# Substitutions in an antibody Fv modelled against a DUF3297 protein

The target is a DUF3297 family protein from Betaproteobacteria. Its site combines a hydrophobic patch with loops rich in charged residues.

Target sequence: MNDTPAAPPLPDRLSLDPRSPHHVAAAFQRDIGIRLNGKERSDVEEYCISEGWVKVAAGRTVDRKGRPLLIKLKGTVEAFYR

Starting antibody Fv: VH: EVQLVESGPSLVKPSQTLSLTCSVTGDSINLNYWNWIRKFPGNKLEFMGYIGGFGKIYYKPSLKSRISITRDTSKNQYFLQLNSVTAEDTATYYCARSTAGEPYLYGSFAYWGQGTSVTVSS VL: DIQMTQTTSSLSASLGDGITISCRASQDIGDALNWYQQKPDGTVKLLIYYTSNLASGVPSRFSGSGSGTDYSLTISNLEQEDIATYFCQQYYSLPWTFGGGTKLEIK

Backbone model:
């Protein structure tokens, strides 16, 4: 009998930023993998499957508010629980 | 309440691998950024690296050839391995959490463990 | 790597006094500067983030200021509990780096 609640379906859009409206804390109960164009990426900060993009840090520096500078990479996005 | 606790050996012989564990409660290891920082004798602090987000890893370049940071989601723990240690690796080792969002941005460490003292000696 | 310098390694002051601790970066760090307190028992606490913002639960007698390469932590109305070592840290560019610390003692 499987009494343990399953993790929710991964959302279409998910952000690591807890202040983002696209942050879904329940999704982070399990390790999540992201692929862009079939290749797994570990450097993603936010994804959107329907719009076909991921956001990644554009280097090792931050902006004037201390936030990583993010760039959008377009492509086919897949998200999965490991 | 987020808590971090370091564990591991207090004495390691030169040329061996230092292995430390950070046990996390009050937060999921799958979210945020999980850092290793050490304090040398003489009070100098050094950021070593992190694992976080969807598996993003960073290592300080001077350590890159010797360091490995990993996490185990089933145990809610993350780990430091530092290979080929010398007496210069003698330090107190801290685990610390940072986050992608405000107010405790990316490189801001609001939560620290108590630290674990490691001596590298014959 | 960005070098962070705290030229004063120790300070001694009286209860009720104010003190200022300086921190200098080897390049402009865009206000991406934190301050930490390490108590004698070894516990570390974030005091100030992004130059001047108080971290949660930090008394208002702590304040931070600065820009570019020059930053300061000010503590007013010193209390016994302020005995600690204070570290600045930049998070403008990886690897993050810390100042050498300033130990505060109360006479």
């Amino acid at each position: 009998m499987n009494d343990t609640p399953a993790a929710p379906p991964l959302p279409d859009r998910l952000s690591l930023d807890p202040r983002s409206p696209h942050h879904v804390a329940a999704a982070f109960q399990r390790d999540i993998g992201i692929r862009l164009n079939g290749k797994e990426r570990s450097d993603v900060e936010e994804y959107c499957i329907s719009e076909g993009w991921v956001k990644v840090a554009a280097g090792r520096t931050v902006d004037r508010k201390g936030r990583p500078l993010l760039i959008k990479l377009k492509g086919t996005v897949e998200a999965f629980y490991r | 309440e987020v808590q971090l606790v370091e564990s591991g050996p207090s004495l390691v012989k030169p040329s061996q691998t230092l292995s430390l564990t950070c046990s996390v409660t009050g937060d999921s290891i799958n979210l945020n950024y999980w850092n290793w920082i050490r304090k040398f004798p003489g009070n100098k602090l050094e950021f070593m690296g992190y694992i976080g987000g969807f598996g993003k890893i960073y290592y300080k370049p001077s350590l890159k050839s010797r360091i490995s940071i990993t996490r185990d989601t089933s145990k809610n723990q993350y780990f430091l391995q530092l290979n080929s240690v010398t007496a210069e690796d003698t330090a107190t080792y801290y685990c610390a959490r940072s986050t992608a969002g405000e107010p405790y941005l990316y490189g801001s460490f609001a939560y620290w463990g108590q630290g674990t003292s490691v001596t590298v000696s014959s | 790597d960005i070098q962070m310098t705290q030229t004063t390694s120790s300070l001694s002051a009286s209860l009720g006094d104010g003190i200022t601790i300086s921190c200098r970066a080897s390049q402009d760090i865009g206000d991406a500067l934190n301050w930490y307190q390490q108590k004698p028992d070894g516990t570390v606490k974030l005091l100030i983030y992004y130059t001047s913002n108080l971290a949660s639960g930090v008394p208002s007698r702590f304040s931070g200021s600065g820009s570019g390469t020059d930053y300061s932590l000010t503590i007013s109305n010193l209390e016994q509990e302020d005995i600690a070592t204070y570290f600045c840290q930049q998070y403008y560019s990886l690897p993050w780096t810390f100042g050498g610390g300033t130990k505060l003692e109360i006479k």

Numbering is sequential along each chain. All structures and all effects of sequence changes are computational predictions, not measurements.

## 1. Heavy-chain Lys56 to Glu and Leu105 to Tyr

In the starting design, heavy-chain Lys56 in CDR-H2 forms a backbone hydrogen bond with target Ser42 and touches Asp43, while Leu105 in CDR-H3 rests on target Gly66 and Arg67. The paired substitutions give a large predicted loss and are discarded. The antibody cannot be placed reliably. Repulsion between the new glutamate and target Asp43 and Glu45 is plausible, but either substitution could be responsible.

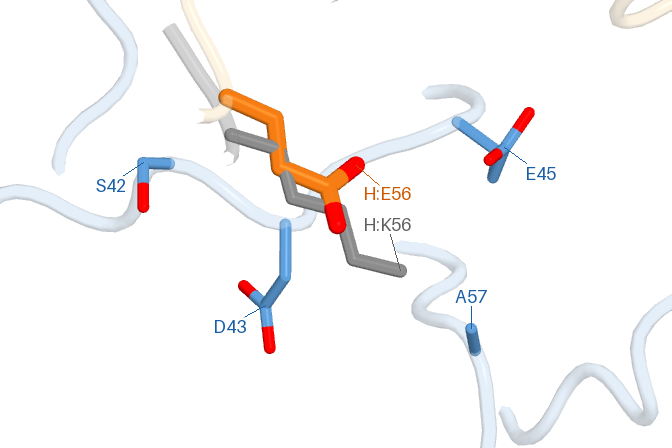
Heavy-chain Lys56 to Glu near target Ser42, Asp43 and Glu45, with the old side chain gray, the new orange and the target blue. Here and below, any dashes link polar atoms that lie close in one sampled model; the text counts only contacts that most of the models share.

## 2. Light-chain Ala32 to Leu

Light-chain Ala32 in CDR-L1 only grazes target Val62. Leucine scores above the start and is carried forward. It lies against target Gly66, suggesting that the longer side chain reaches loop surface that alanine leaves uncovered.

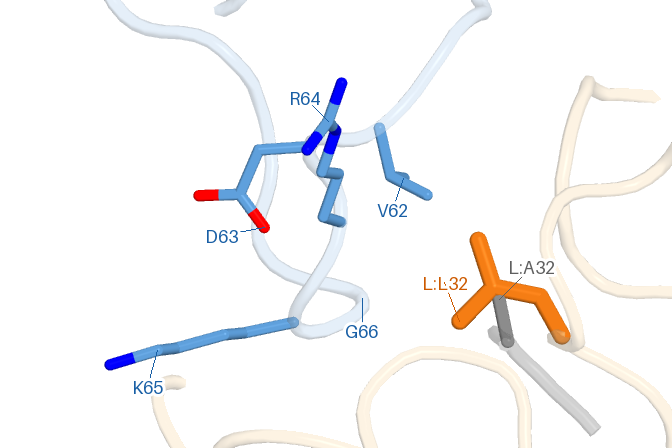
Light-chain Ala32 to Leu beside target Val62 through Gly66.

## 3. Heavy-chain Tyr106 to Gln

Heavy-chain Tyr106 in CDR-H3 contacts target Val62 and Pro68. Glutamine scores about level with the best design so far and is not kept. It merely brushes target Glu45, so the aromatic packing appears dispensable.

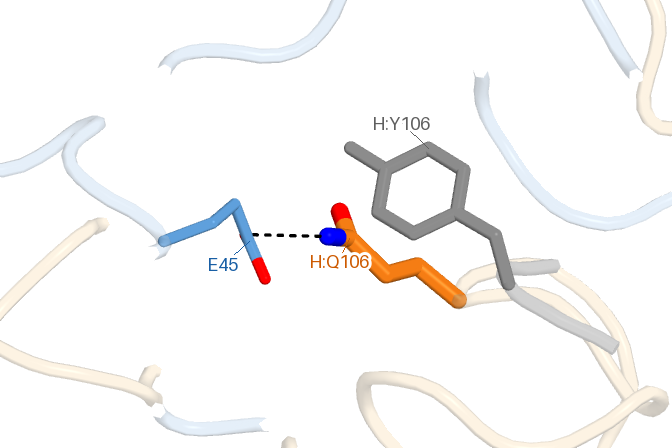
Heavy-chain Tyr106 to Gln near target Glu45, with the old binder overlaid on the new pose.

## 4. Light-chain Tyr91 to Lys and Leu94 to Glu

In CDR-L3, light-chain Tyr91 scarcely reaches target Val62, while light-chain Leu94 has packing and a backbone hydrogen bond with target Arg60. The pair is favored by the calculation and carried forward. The lysine and glutamate only skim target Gly66 and Arg60, respectively, which does not explain the gain. New heavy-chain contacts with target Leu16 and Arg67 may contribute.

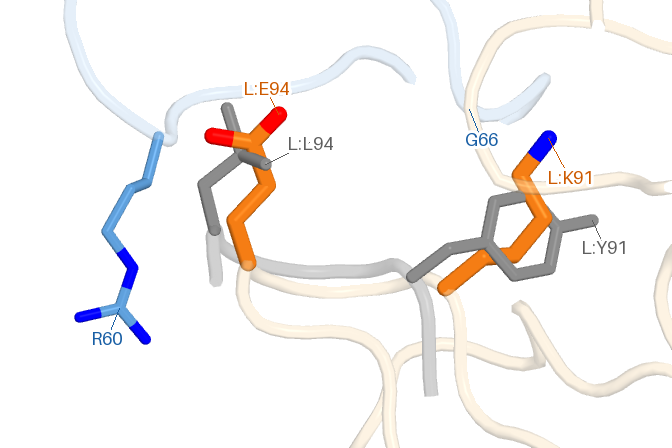
Light-chain Tyr91 to Lys and Leu94 to Glu with target Arg60 and Gly66.

## 5. Heavy-chain Tyr33 to Arg

Heavy-chain Tyr33 in CDR-H1 hydrogen-bonds to target Glu45. Arginine leaves predicted binding essentially unchanged, and tyrosine stays. A salt bridge to Glu45 forms, perhaps offset by contacts lost elsewhere with target Phe28 and Leu16.

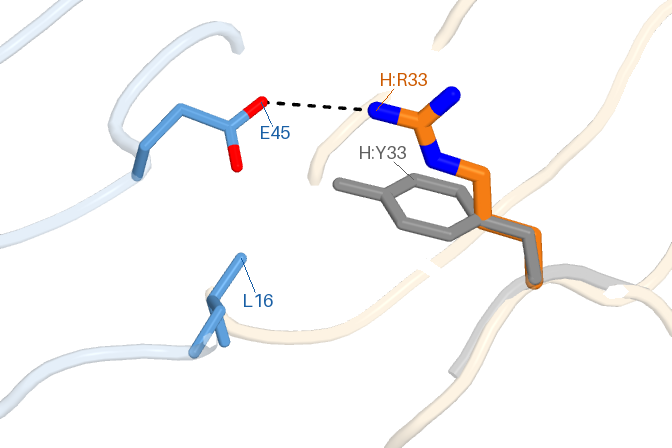
Heavy-chain Tyr33 to Arg near target Leu16 and Glu45.

## 6. Heavy-chain Lys56 to Ala and Tyr106 to Trp

Heavy-chain Lys56 contacts target Ser42 and Asp43, and heavy-chain Tyr106 now hydrogen-bonds to target Glu45 and touches Pro68. The variant scores below the best design so far and is dropped. Alanine keeps the backbone bond to Ser42, but tryptophan moves onto target Ala57 and Gly59, the pose shifts, and a salt bridge to target Arg67 disappears. Either the missing lysine or the bulkier ring could account for the loss.

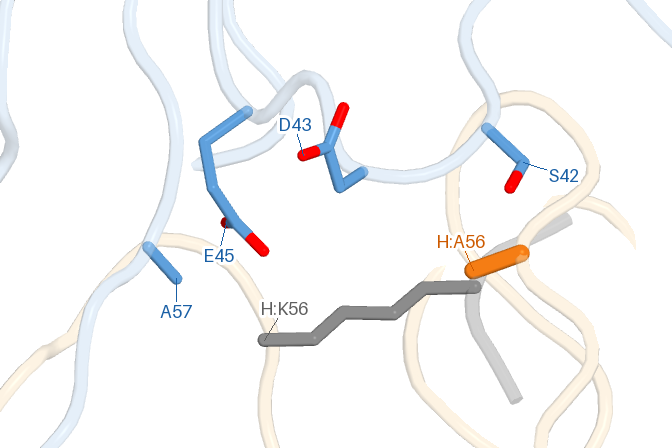
Heavy-chain Lys56 to Ala near target Ser42, Asp43 and Glu45.

## 7. Heavy-chain Phe54 to Tyr

Heavy-chain Phe54 in CDR-H2 sits among target Leu14, Leu16, Phe28, Ile32, Ile34 and Val44. Tyrosine is predicted to weaken binding greatly and is rejected. It retains these neighbors and adds a hydrogen bond to the Leu14 backbone. That bond probably fails to repay the cost of removing a hydroxyl from water and fitting it into a hydrophobic pocket.

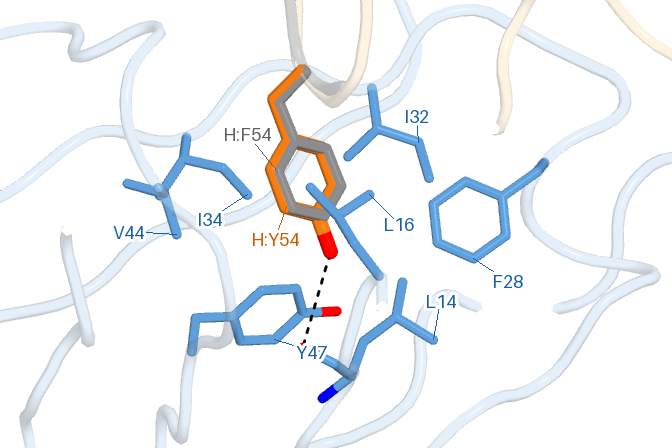
Heavy-chain Phe54 to Tyr among target Leu14, Leu16, Phe28 and Ile32.

## 8. Heavy-chain Phe54 to Tyr and light-chain Tyr50 to Gln

The same pocket substitution is paired with one at light-chain Tyr50 in CDR-L2, which touches target Lys65 and hydrogen-bonds to its backbone. This variant is far inferior by the score and is set aside. Glutamine nearly loses contact with Lys65, and the pocket tyrosine again bonds to target Leu14. Given variant 7, the buried hydroxyl may suffice to explain the loss.

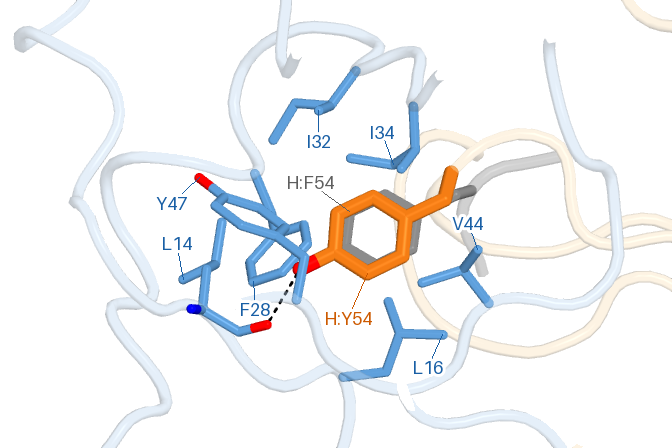
Heavy-chain Phe54 to Tyr with target Leu14, Ile34, Val44 and Tyr47.

## 9. Heavy-chain Ala100 to Gln and Leu105 to Ile

These CDR-H3 residues rest on target Leu16 and Arg67, respectively. The calculation shows no clear preference, so neither substitution is kept. Both contacts persist, and isoleucine also reaches target Gly66, suggesting that the new side chains do much the same job.

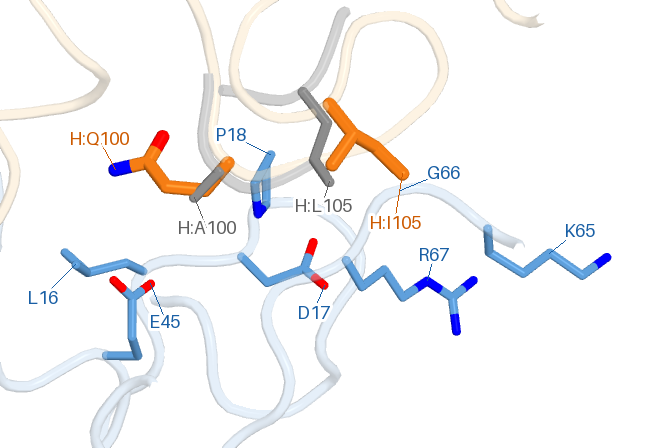
Heavy-chain Ala100 to Gln and Leu105 to Ile near target Leu16, Gly66 and Arg67.

## 10. Heavy-chain Gly55 to Asn

Heavy-chain Gly55 in CDR-H2 has only marginal contact with target Ser42. Asparagine brings a predicted gain and joins the best design so far. It meets target Arg82, heavy-chain Phe54 and Lys56 gain contact with target Glu45, and the backbone bond to Ser42 passes from heavy-chain Lys56 to Ile57. Replacing flexible glycine may settle the loop in a better position.

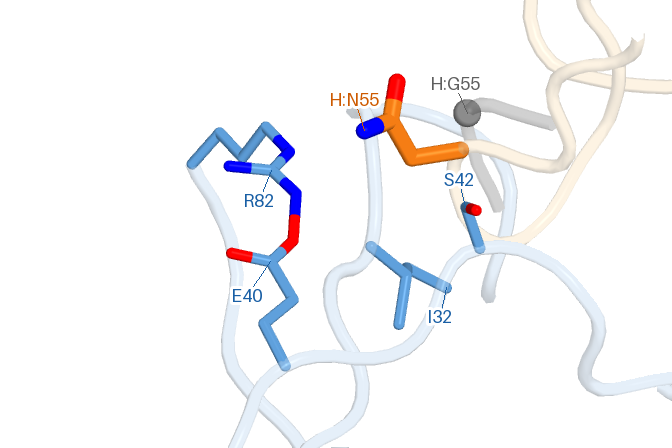
Heavy-chain Gly55 to Asn near target Ser42 and Arg82.

## 11. Heavy-chain Phe54 to Glu

Heavy-chain Phe54 now touches target Glu45 and Tyr47 as well as the hydrophobic pocket. Glutamate is strongly disfavored by the calculation, and phenylalanine remains. No dependable pose emerges, probably because the substitution removes the ring's packing and offers a charge to nonpolar surroundings.

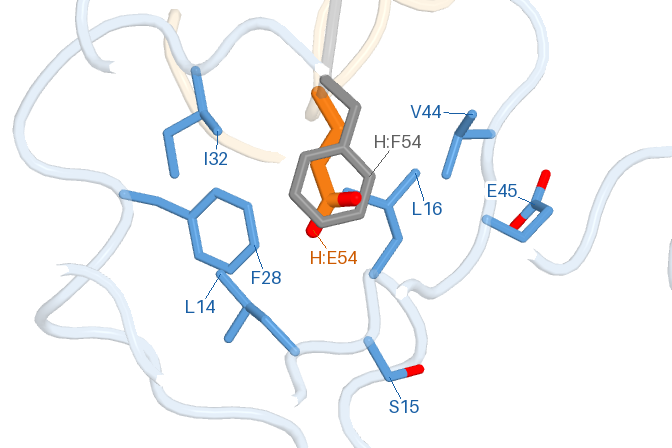
Heavy-chain Phe54 to Glu, overlaid on the earlier pose, among target Leu14, Phe28, Val44 and Glu45.

## 12. Light-chain Lys91 to Met

Light-chain Lys91 lies just within reach of target Val62. Methionine scores about the same and is not adopted. Its contact is equally faint, suggesting that a positive charge matters little here.

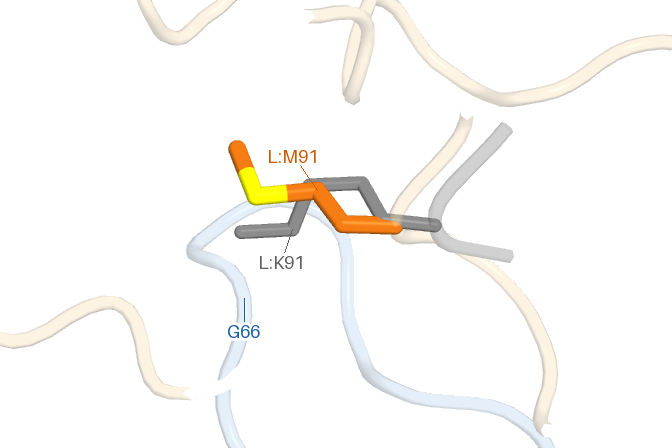
Light-chain Lys91 to Met near target Gly66.

## 13. Heavy-chain Leu105 to Thr and light-chain Glu94 to Leu

Heavy-chain Leu105 touches target Arg67, while light-chain Glu94 now has a salt bridge, packing and a backbone bond with target Arg60. The variant is superior by the score, and both substitutions are retained. Threonine only grazes target Lys65. The restored leucine keeps the packing and backbone bond with Arg60, trading the salt bridge for another hydrogen bond from its own backbone. The salt bridge thus seems unnecessary, although neither substitution can be credited alone.

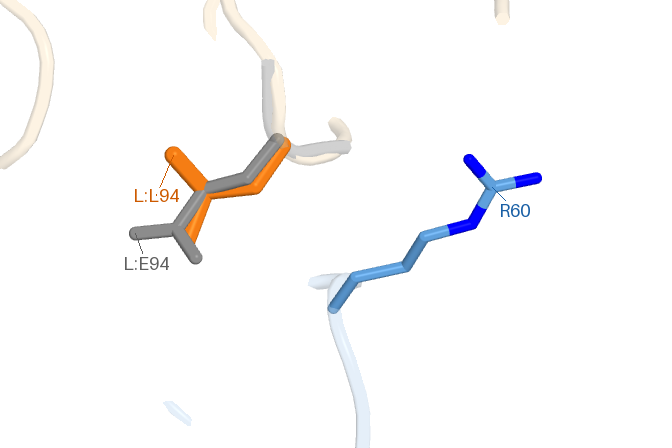
Light-chain Glu94 to Leu beside target Arg60.

## 14. Heavy-chain Asn55 to Gly and Pro103 to Asp

Heavy-chain Asn55 now lightly touches target Asp31, Ile32, Glu40, Ser42 and Arg82, whereas Pro103 in CDR-H3 has no consistent target contact. The variant scores far below the best design so far and is discarded. Glycine and aspartate hardly reach target Ser42 and Arg19, respectively. Heavy-chain Phe54 and Lys56 lose contact with target Glu45, which may reflect a less well seated CDR-H2.

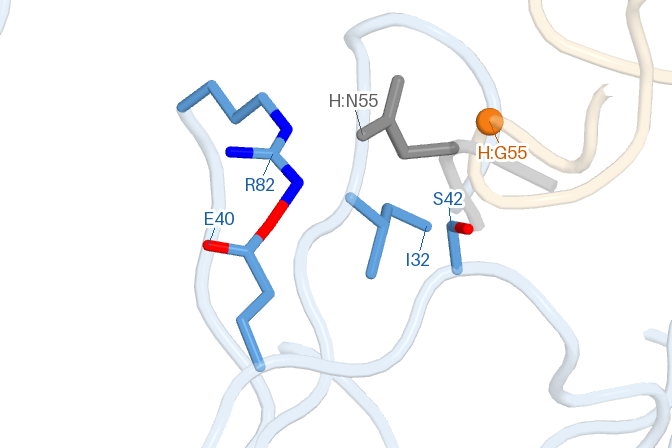
Heavy-chain Asn55 to Gly near target Ile32, Glu40, Ser42 and Arg82.

## 15. Heavy-chain Asn55 to Gly

Heavy-chain Asn55, with the same light contacts, is now replaced alone. The predicted loss is again large, so asparagine stays. Glycine brushes target Ser42, and heavy-chain Glu102 loses its salt bridge to target Arg19. This substitution could account for variant 14 by itself. The sparse direct contacts explain little, and an effect on loop shape is plausible.

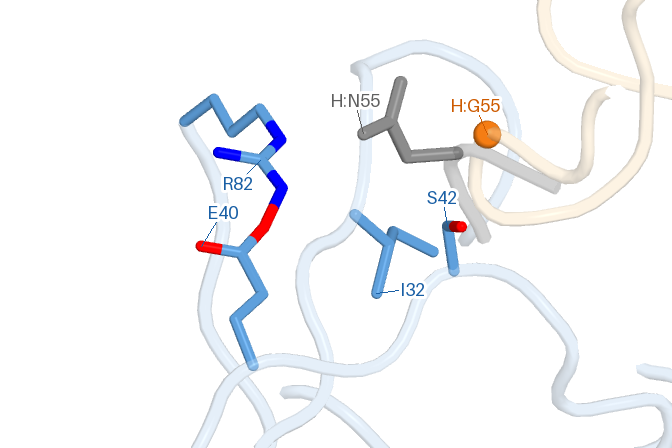
Heavy-chain Asn55 to Gly beside target Ser42 and Arg82.

## 16. Heavy-chain Asn55 to Tyr

An aromatic ring replaces heavy-chain Asn55 at its loose contact with target Arg82 and nearby residues. Predicted binding is about unchanged, and asparagine is retained. Tyrosine rests against Arg82. The similar result for such different residues suggests that having a side chain matters more than its identity.

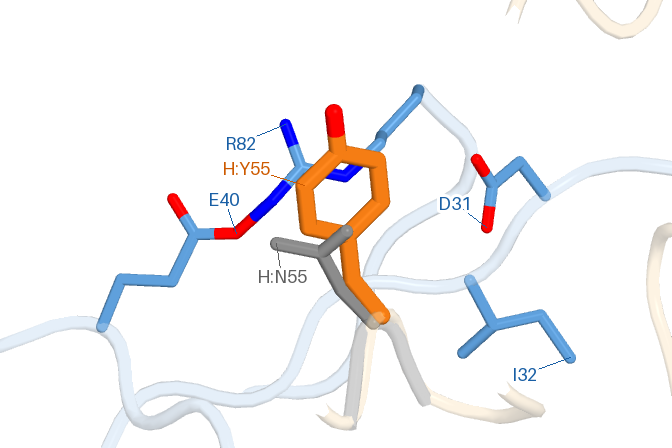
Heavy-chain Asn55 to Tyr near target Asp31, Ile32, Glu40 and Arg82.

## Final design and what the predictions favor

Variant 13 is the best overall, scoring far above the start with a confidently predicted interface. It carries heavy-chain Gly55 to Asn and Leu105 to Thr, and light-chain Ala32 to Leu and Tyr91 to Lys.

Final sequence: VH: EVQLVESGPSLVKPSQTLSLTCSVTGDSINLNYWNWIRKFPGNKLEFMGYIGGFNKIYYKPSLKSRISITRDTSKNQYFLQLNSVTAEDTATYYCARSTAGEPYTYGSFAYWGQGTSVTVSS VL: DIQMTQTTSSLSASLGDGITISCRASQDIGDLLNWYQQKPDGTVKLLIYYTSNLASGVPSRFSGSGSGTDYSLTISNLEQEDIATYFCQQKYSLPWTFGGGTKLEIK

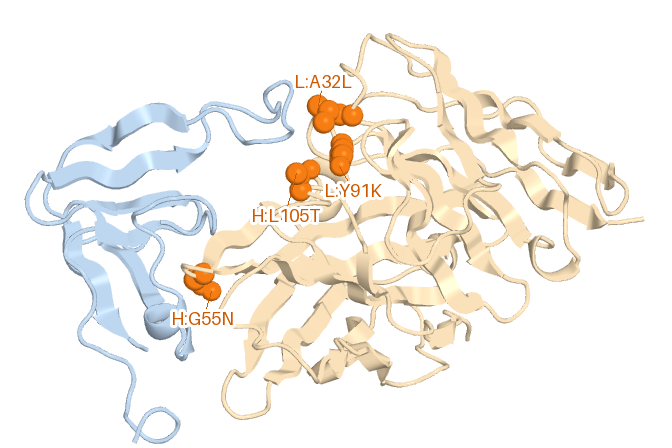
The final complex, with the target pale blue, the binder pale orange and side chains that differ from the start as orange spheres.

The predictions favor an interface centered on CDR-H2. Heavy-chain Phe54 fills the hydrophobic pocket, with asparagine or tyrosine beside it at position 55. Heavy-chain Lys56 pairs with target Glu45, and heavy-chain Ile57 bonds to the backbone of target Ser42. On the light chain, leucine is favored over alanine at position 32, against target Gly66, while light-chain Tyr92 and Leu94 make backbone bonds to target Val62 and Arg60.

Modelled salt bridges also join heavy-chain Arg71, heavy-chain Glu102 and light-chain Asp1 to target Asp31, Arg19 and Arg60, respectively, although no variant substitutes those residues. Heavy-chain positions 33, 100, 105 and 106 and light-chain position 91 tolerate some change.

The predictions chiefly disfavor a hydroxyl or negative charge at heavy-chain position 54 and glycine at 55. Replacing heavy-chain Lys56 also looks unfavorable, though that evidence comes only from paired substitutions.